# Shaping a Nanobody to an Acidic Helix

A glutamate reaches out from near the end of a helix, with a valine right beside it and more acidic side chains on either side. This mix of charge and grease is our binding site, on a bacterial response regulatory domain-containing protein.

The target: MARKILIVDDEPSITVPLKFLMEQNRFDVMVVHSGEDALTAIEVFEPDLVLLDVMLPAVDGFQVCQSLRENPLRKNLKIVFLSAMTRDLDIAKGNTLGADAYITKPFSNAEVVRQVKDLLSG

The starting binder, a 120-residue nanobody: QVQLQESGGGLVQAGGSLRLSCAASGRTDGIIFLAWFRQTPGKEREFVAAIHWVLGLLLYADSVKGRLTISRGNAKNTVSLQMNVLKPDDTAVYYCAAKIVQGGRPKRYWGQGTQVTVSS

Predicted complex (target, then binder):
């Protein structure tokens, strides 16, 4: 069974090619466009890993990550930020909230694939 | 035990409308979501729409946004799917799904399905 990737980003210029890239790497992919949609999608899709933008309308990516980590049933869910927020304080906040990795935009396809595979392979 | 009962399927002309309903019964304390999926022969089940039962948030597949509307039904633990401007591509078996916490653990349940057929 293919591992499941949830992409949470409101920019089609990110989500369209990223979905294609993950599917080329044999992942099962769902895309949602807001933090609120992500909260429902996680229950419905049951992903193994979330690629999570920080800058989302209303419920931002930090809030999504915090909500997910407050549920002990999700301790094994891999959370990877993909964010244009590159200051050390932003990256430290992501780590403090329990993200497994933080990838800054712009990113290379190879870097994202490598991070995803490393986190899911054990 | 949990049971999901779908109703409202049928045959309809393209451009028409149908309203599906699903009622959850049995041990239904702890519902996390109620949702609709659909399946055409030879393909895997496809997500259509969901309501997060605790948060009240709605989620739609991109393919159905603007045409299909999920809502809580009038009866307890009931969800409806209003399907407008139906196309032949909407032909599928529509399944109700639920995720419910029982004994501290979430479990997924499926209904038997209801056929929707959209003729051209």
């Amino acid at each position: 069974m293919a591992r499941k990737i949830l992409i949470v980003d409101d920019e089609p210029s990110i989500t369209v090619p990223l979905k294609f890239l993950m599917e080329q790497n044999r992942f099962d992919v769902m895309v949602v466009h807001s933090g609120e949609d992500a909260l429902t999608a996680i229950e419905v899709f049951e992903p193994d890993l979330v690629l999570l933008d920080v800058m989302l309308p209303a419920v931002d990516g930090f809030q999504v990550c915090q909500s997910l980590r407050e549920n002990p049933l999700r301790k094994n869910l891999k959370i990877v930020f993909l964010s244009a927020m590159t200051r050390d304080l932003d990256i430290a906040k992501g780590n403090t909230l329990g993200a497994d990795a933080y990838i800054t935009k712009p990113f290379s396809n190879a870097e994202v694939v490598r991070q995803v595979k490393d986190l899911l392979s054990g | 035990q949990v049971q999901l009962q779908e109703s409202g399927g049928g045959l309809v002309q393209a451009g028409g409308s149908l309203r599906l309903s699903c009622a959850a019964s049995g041990r239904t304390d702890g519902i996390i979501f109620l949702a609709w999926f659909r399946q055409t022969p030879g393909k895997e089940r496809e997500f259509v729409a969901a309501i997060h039962w605790v948060l009240g948030l709605l989620l739609y597949a991109d393919s159905v946004k603007g045409r299909l509307t999920i809502s809580r039904g009038n009866a307890k633990n009931t969800v409806s799917l209003q399907m407008n401007v139906l196309k032949p591509d909407d032909t599928a078996v529509y399944y109700c799904a639920a995720k419910i916490v029982q004994g501290g653990r979430p479990k997924r349940y499926w209904g038997q399905g209801t056929q929707v057929t959209v003729s051209s």

Residues are numbered sequentially along each chain, without an antibody numbering scheme. All structures and binding outcomes here come from computation, not measurement.

The glutamate is the target's E43, on a helix that includes E36 through V44. Nearby are the strand residue M30 and the loop residues E46, N71, L73 and R74. In the starting model, the nanobody's CDR2 lies along the early part of the helix, CDR1 and the framework meet its far end, and CDR3 reaches toward the loops. Each candidate is built on, and compared with, the best design so far, called the parent.

## 1. L59->Y + G104->S

The prediction for L59->Y + G104->S comes back strongly detrimental. In the parent, CDR2's L59 rests against the target's D37, T40 and A41, while CDR3's G104 only grazes target L73. The variant has no reliable docked position. Tyrosine may be too large for the leucine's seat, or serine may restrict a turn in CDR3.

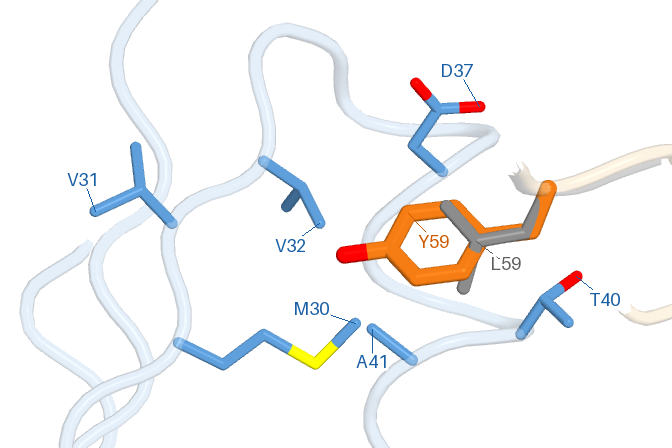
L59->Y laid onto the parent's pose near target D37, T40 and A41, with the old side chain gray, the new one orange and target residues blue. These views use one predicted model apiece and draw its polar contacts as dashes; the text counts only contacts that most of the models share.

## 2. L55->P + K99->Q

Here L55->P + K99->Q sharply lowers predicted binding, leaving no trustworthy complex. CDR3's K99 forms salt bridges with the target's E43 and E46, which neutral glutamine cannot do. In CDR2, L55 leans on target L39, and proline would both shorten that side chain and constrain the backbone. Either change could be responsible.

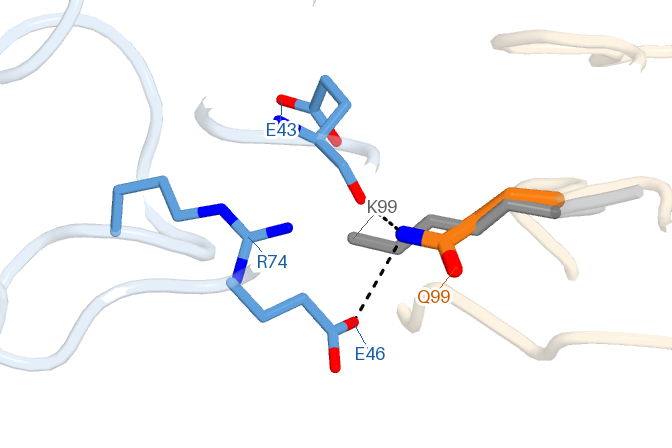
K99->Q near target E43, E46 and R74.

## 3. L57->I + P106->K

Against the target, L57->I + P106->K is predicted to perform far worse than the parent. The binder's L57, in CDR2, lies against target E36 and L39, and CDR3's P106 against target L73. The model cannot place the variant convincingly. Lysine may be a poor neighbor for that leucine and the positive R74 beyond it, though isoleucine's different branching could also matter.

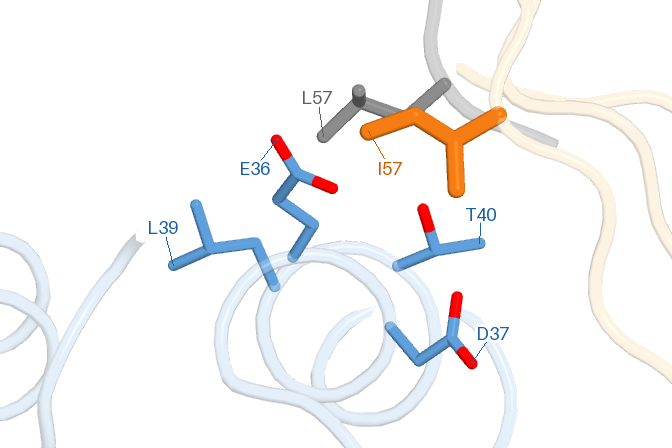
L57->I beside target E36, D37, L39 and T40.

## 4. L57->Y + L59->D

L57->Y + L59->D on the target: probably a large impairment. Both CDR2 leucines sit on the helix in the parent, and without them no dependable binding mode emerges. Aspartate at 59 would put a negative charge beside the target's D37, a plausible source of repulsion, while tyrosine adds bulk at 57.

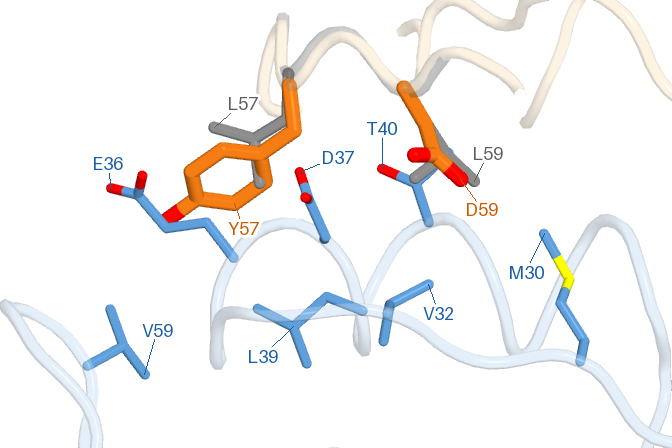
L57->Y + L59->D laid onto the parent's pose near target E36, D37, L39 and T40.

## 5. A50->D

Modelling A50->D gives a strongly detrimental verdict. CDR2's A50 only brushes the target's T40 and V44, yet this substitution alone leaves the docking uncertain. A larger, charged side chain probably cannot be sheltered in that space. Even a residue with little contact may need to stay small or neutral.

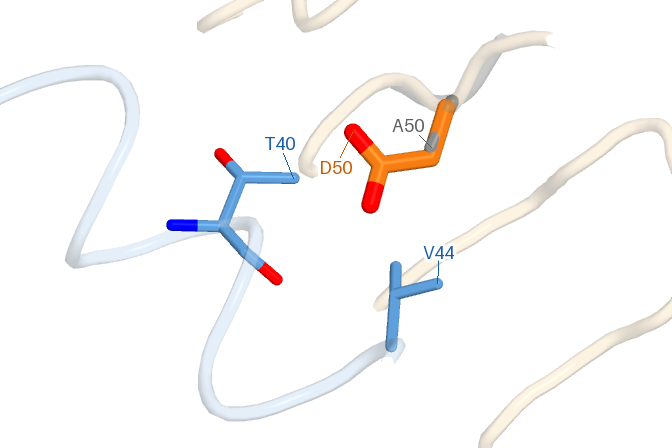
A50->D laid onto the parent's pose near target T40 and V44.

## 6. I31->L

Here I31->L raises predicted binding, and the variant becomes the parent. Neither isoleucine nor leucine at this CDR1 position keeps a steady hold on the target, so contacts do not explain the gain. An effect on the loop's shape is possible.

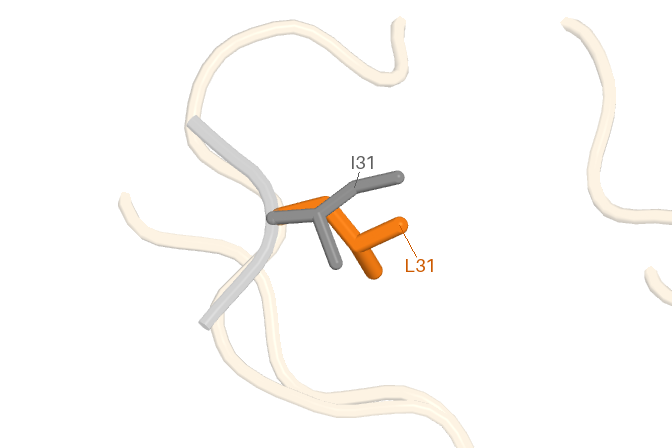
I31->L, with no target residue close enough to be drawn.

## 7. L57->N + V101->Q

In the model, L57->N + V101->Q performs better than the parent, and both substitutions carry forward. By now the binder's L57 touches only target E36. Asparagine keeps that contact and adds hydrogen bonds to the E36 backbone and to D37 and T40. A small neutral amide seems well matched to this polar stretch.

In CDR3, Q101 skims target L73, where valine had no steady contact. The binder's K99 also settles against target E43, and its R105 against L73. The hydrogen bonds are an attractive explanation, but the pair shares the credit.

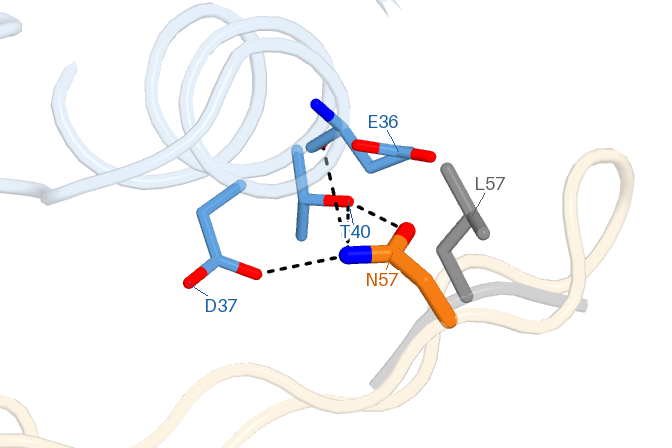
L57->N among target E36, D37 and T40.

## 8. I32->K + L55->F + R108->K

I32->K + L55->F + R108->K on the target: a likely severe impairment, with no credible pose. In the parent, CDR1's I32 lies against target E43 and CDR2's L55 against L39. CDR3's R108 forms a salt bridge with target E46 and hydrogen bonds to the backbone of E43 and V44. Lysine keeps arginine's charge without its broad hydrogen-bonding head, but any of the three changes could be at fault.

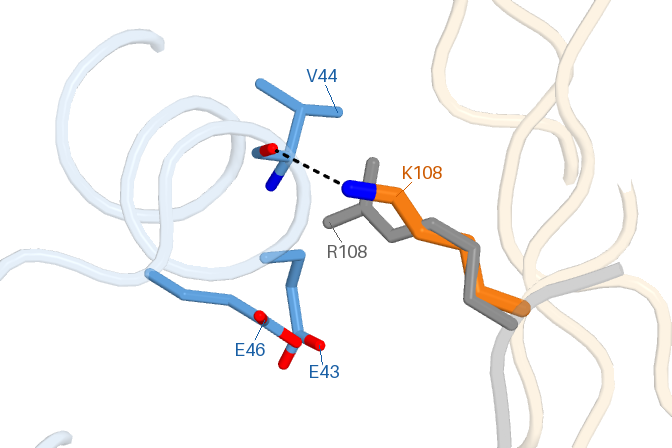
R108->K near target E43, V44 and E46.

## 9. K107->R + R108->W

The computed verdict on K107->R + R108->W is detrimental. CDR3 position 107 has no steady target contact either way. At 108, tryptophan leans on target V44 but gives up arginine's salt bridge and backbone hydrogen bonds.

The rest of the interface shifts too. The binder's I32, H52 and L55 lose their contacts with the helix, while its F33, L59 and D62 gain contacts with target T40, M30 and H33, respectively. That rearrangement may contribute to the loss.

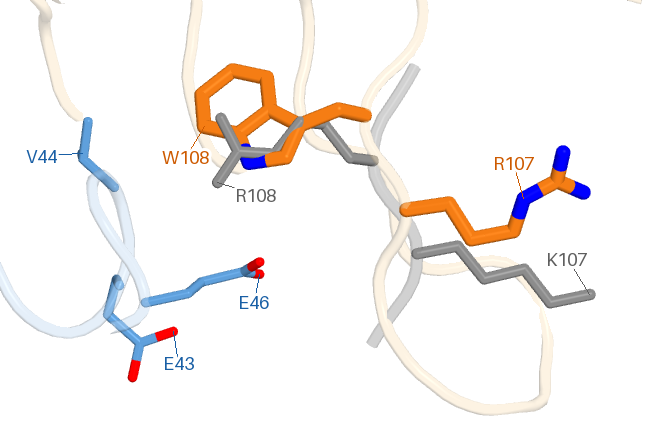
K107->R + R108->W near target E43, V44 and E46.

## 10. I32->S + F33->H + N57->D

Here I32->S + F33->H + N57->D cuts predicted binding steeply, and the complex becomes too uncertain to interpret. In the parent, CDR1's I32 and F33 both rest on target E43, with F33 also covering V44. Their replacements are more polar. Meanwhile, aspartate at 57 loses asparagine's side-chain hydrogen-bond donor and brings negative charge toward target E36 and D37, which probably repel it.

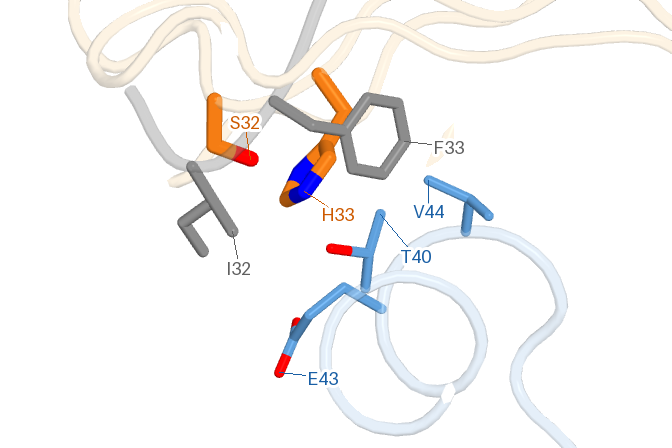
I32->S + F33->H near target T40, E43 and V44.

## 11. F33->V + P106->F

Against the target, F33->V + P106->F is expected to outperform the parent, and it takes over that role. In CDR1, the smaller V33 stays on target E43 but lets go of V44. In CDR3, F106 spans target L73 and R74, where proline reached only L73. An aromatic ring can suit both a leucine and the long side chain of an arginine.

The binder's Q101 now hydrogen-bonds to target N71 and rests on L73, although K99 loses its bond to the E43 backbone and R105 leaves L73. A better fit to this loop may explain the gain, but neither substitution is tested alone.

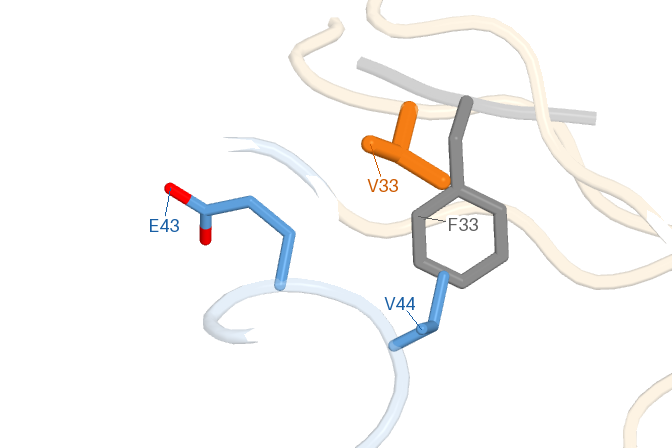
F33->V beside target E43 and V44.

## 12. G56->N + I100->F + R108->W

G56->N + I100->F + R108->W on the target: a probable improvement, and all three pass into the new parent. Positions 56 in CDR2 and 100 in CDR3 make no steady target contact before or after.

Like arginine, W108 lies against target V44. It trades the salt bridge and backbone bonds for a hydrogen bond to E46, and the binder's K99 regains its bond to the E43 backbone. Tryptophan was also part of unsuccessful candidate 9, so the surrounding residues seem to matter.

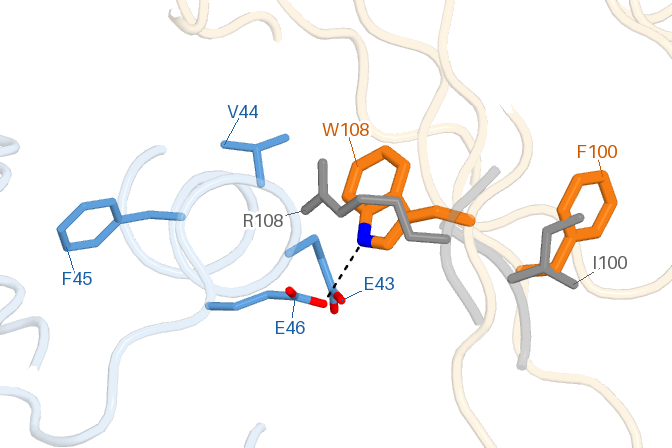
I100->F + R108->W near target E43, V44 and E46.

## 13. N57->G + W108->F

N57->G + W108->F comes out as detrimental in the prediction. Glycine drops all of the binder's hydrogen bonds at 57 and hardly reaches target T40. F108 touches target E46, but has no ring NH to donate to it and no longer covers V44. The binder's K99 also loses its backbone bond. New contacts from binder V33 and F47 to target V44 and M30 apparently do not compensate.

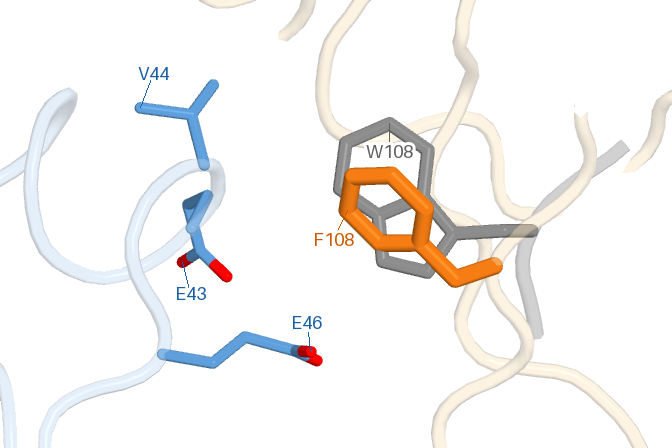
W108->F near target E43, V44 and E46.

## 14. W108->R

Here W108->R keeps predicted binding about steady, so the parent retains tryptophan. Arginine rests on target V44, hydrogen-bonds to its backbone and restores the salt bridge with E46. Elsewhere, binder V33 and F47 gain contacts, while K99 loses its bond to the target backbone.

Both side chains can cover V44 and donate to E46, which may make them interchangeable in this parent. The tie also suggests that candidate 12 owes its gain to N56, F100 or both, through an effect the contacts do not reveal.

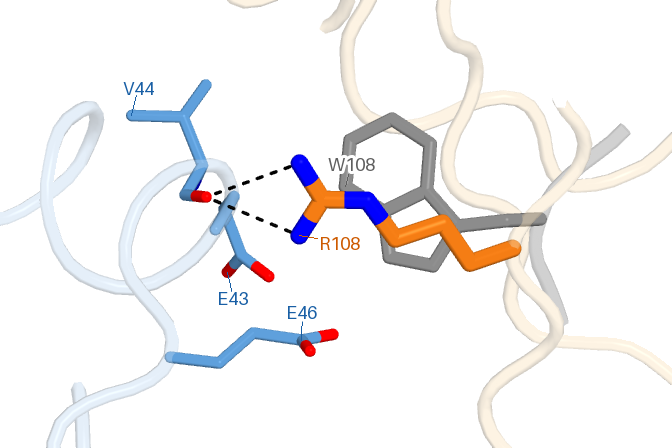
W108->R beside target E43, V44 and E46.

## 15. L55->T

In the model, L55->T performs on par with the parent, which stays unchanged. The binder's leucine touches target L39, whereas the shorter threonine has no lasting contact. This hydrophobic pairing at the edge of the site appears to contribute little.

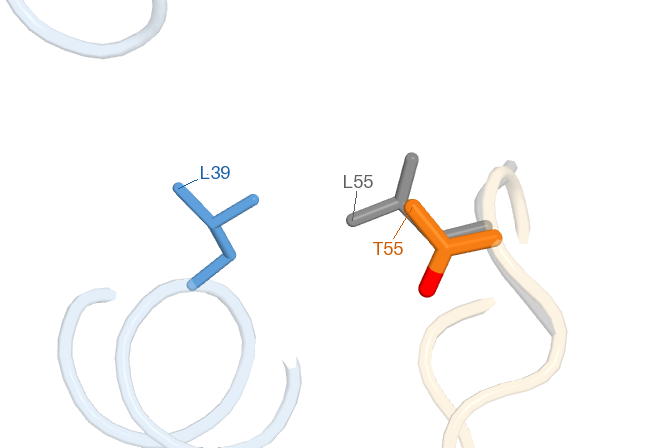
L55->T near target L39.

## 16. L58->P + K99->N + F106->P

L58->P + K99->N + F106->P on the target: probably a heavy impairment. N99 keeps the hydrogen bond to target E43's backbone but loses both salt bridges. Removing lysine's charge from beside target R74 evidently does not offset the damage.

P106 touches target E46 in place of L73 and R74, and the binder's Q101 loses its bond to N71, although V33 gains V44. CDR2's position 58 only grazes target D37 either way, but proline could distort the backbone there. The weakened CDR3 grip is a likely cause, though it is not isolated.

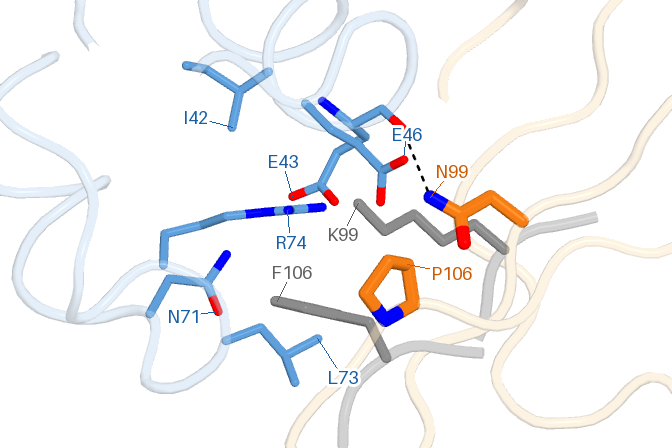
K99->N + F106->P near target E43, E46, N71, L73 and R74.

## 17. L59->I

Modelling L59->I returns a detrimental verdict. Isoleucine touches the same target residues as leucine, D37, T40 and A41, so the contacts alone do not explain it. Branching closer to the backbone may fit the helix less snugly.

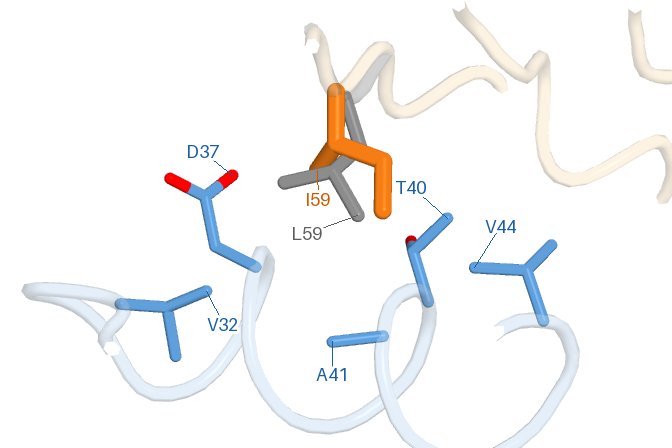
L59->I against target D37, T40 and A41.

## 18. N57->R + W108->L

Here N57->R + W108->L lowers predicted binding by a wide margin. Arginine might seem a natural partner for an acidic helix, yet the binder's R57 only skims target E36 and T40 and makes none of asparagine's hydrogen bonds. L108 hardly reaches target E46 and leaves V44, and binder K99 loses its backbone bond. Framework residues F37 and F47 gain contacts with target V44 and M30, apparently too little to replace the lost polar bonds.

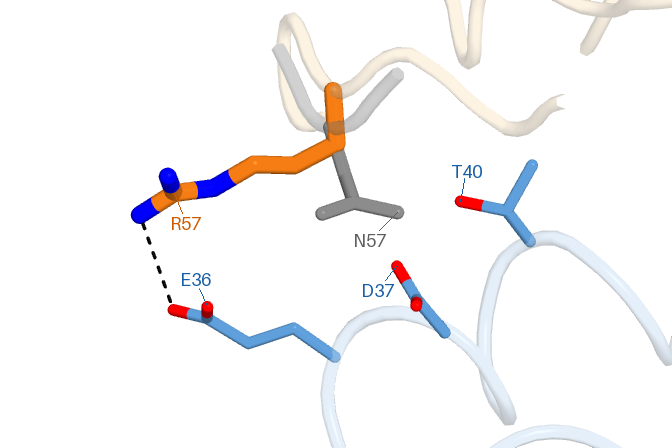
N57->R near target E36, D37 and T40.

## What this target wants

The best design is candidate 12, predicted to bind far better than the starting nanobody, with a confidently modelled interface. It carries I31->L + F33->V + G56->N + L57->N + I100->F + V101->Q + P106->F + R108->W.

Its sequence: QVQLQESGGGLVQAGGSLRLSCAASGRTDGLIVLAWFRQTPGKEREFVAAIHWVLNNLLYADSVKGRLTISRGNAKNTVSLQMNVLKPDDTAVYYCAAKFQQGGRFKWYWGQGTQVTVSS

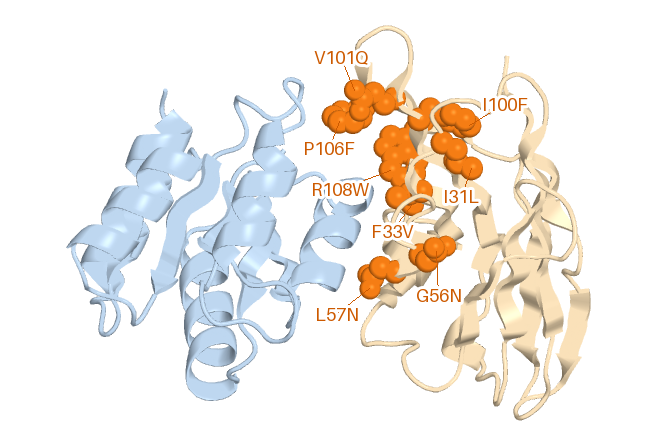
The whole final complex, with the target pale blue, the binder pale orange and side chains that differ from the start as orange spheres.

Along the helix, the predictions favor a compact, neutral hydrogen bonder at binder position 57, facing target E36, D37 and T40, and specifically leucine at 59. The binder's H52 rests on target T40, I32 and V33 supply hydrophobic contact with E43, and framework F47 covers V44. Position 55 tolerates threonine.

In CDR3, they favor lysine at 99 to bridge target E43 and E46, and tryptophan or arginine at 108 to cover V44 while bonding to E46. The amide of Q101 and the ring of F106 extend the interface to target N71, L73 and R74. Most of these preferences are inferred from combined substitutions, and the binder's L31, N56 and F100 suggest that residues without direct contacts matter too.

The predictions argue against aspartate at binder position 50 and isoleucine at 59. Less directly, they discourage acids at 57 or 59, loss of the charge at 99, new prolines in CDR2, and side chains at 108 that cannot donate a hydrogen bond.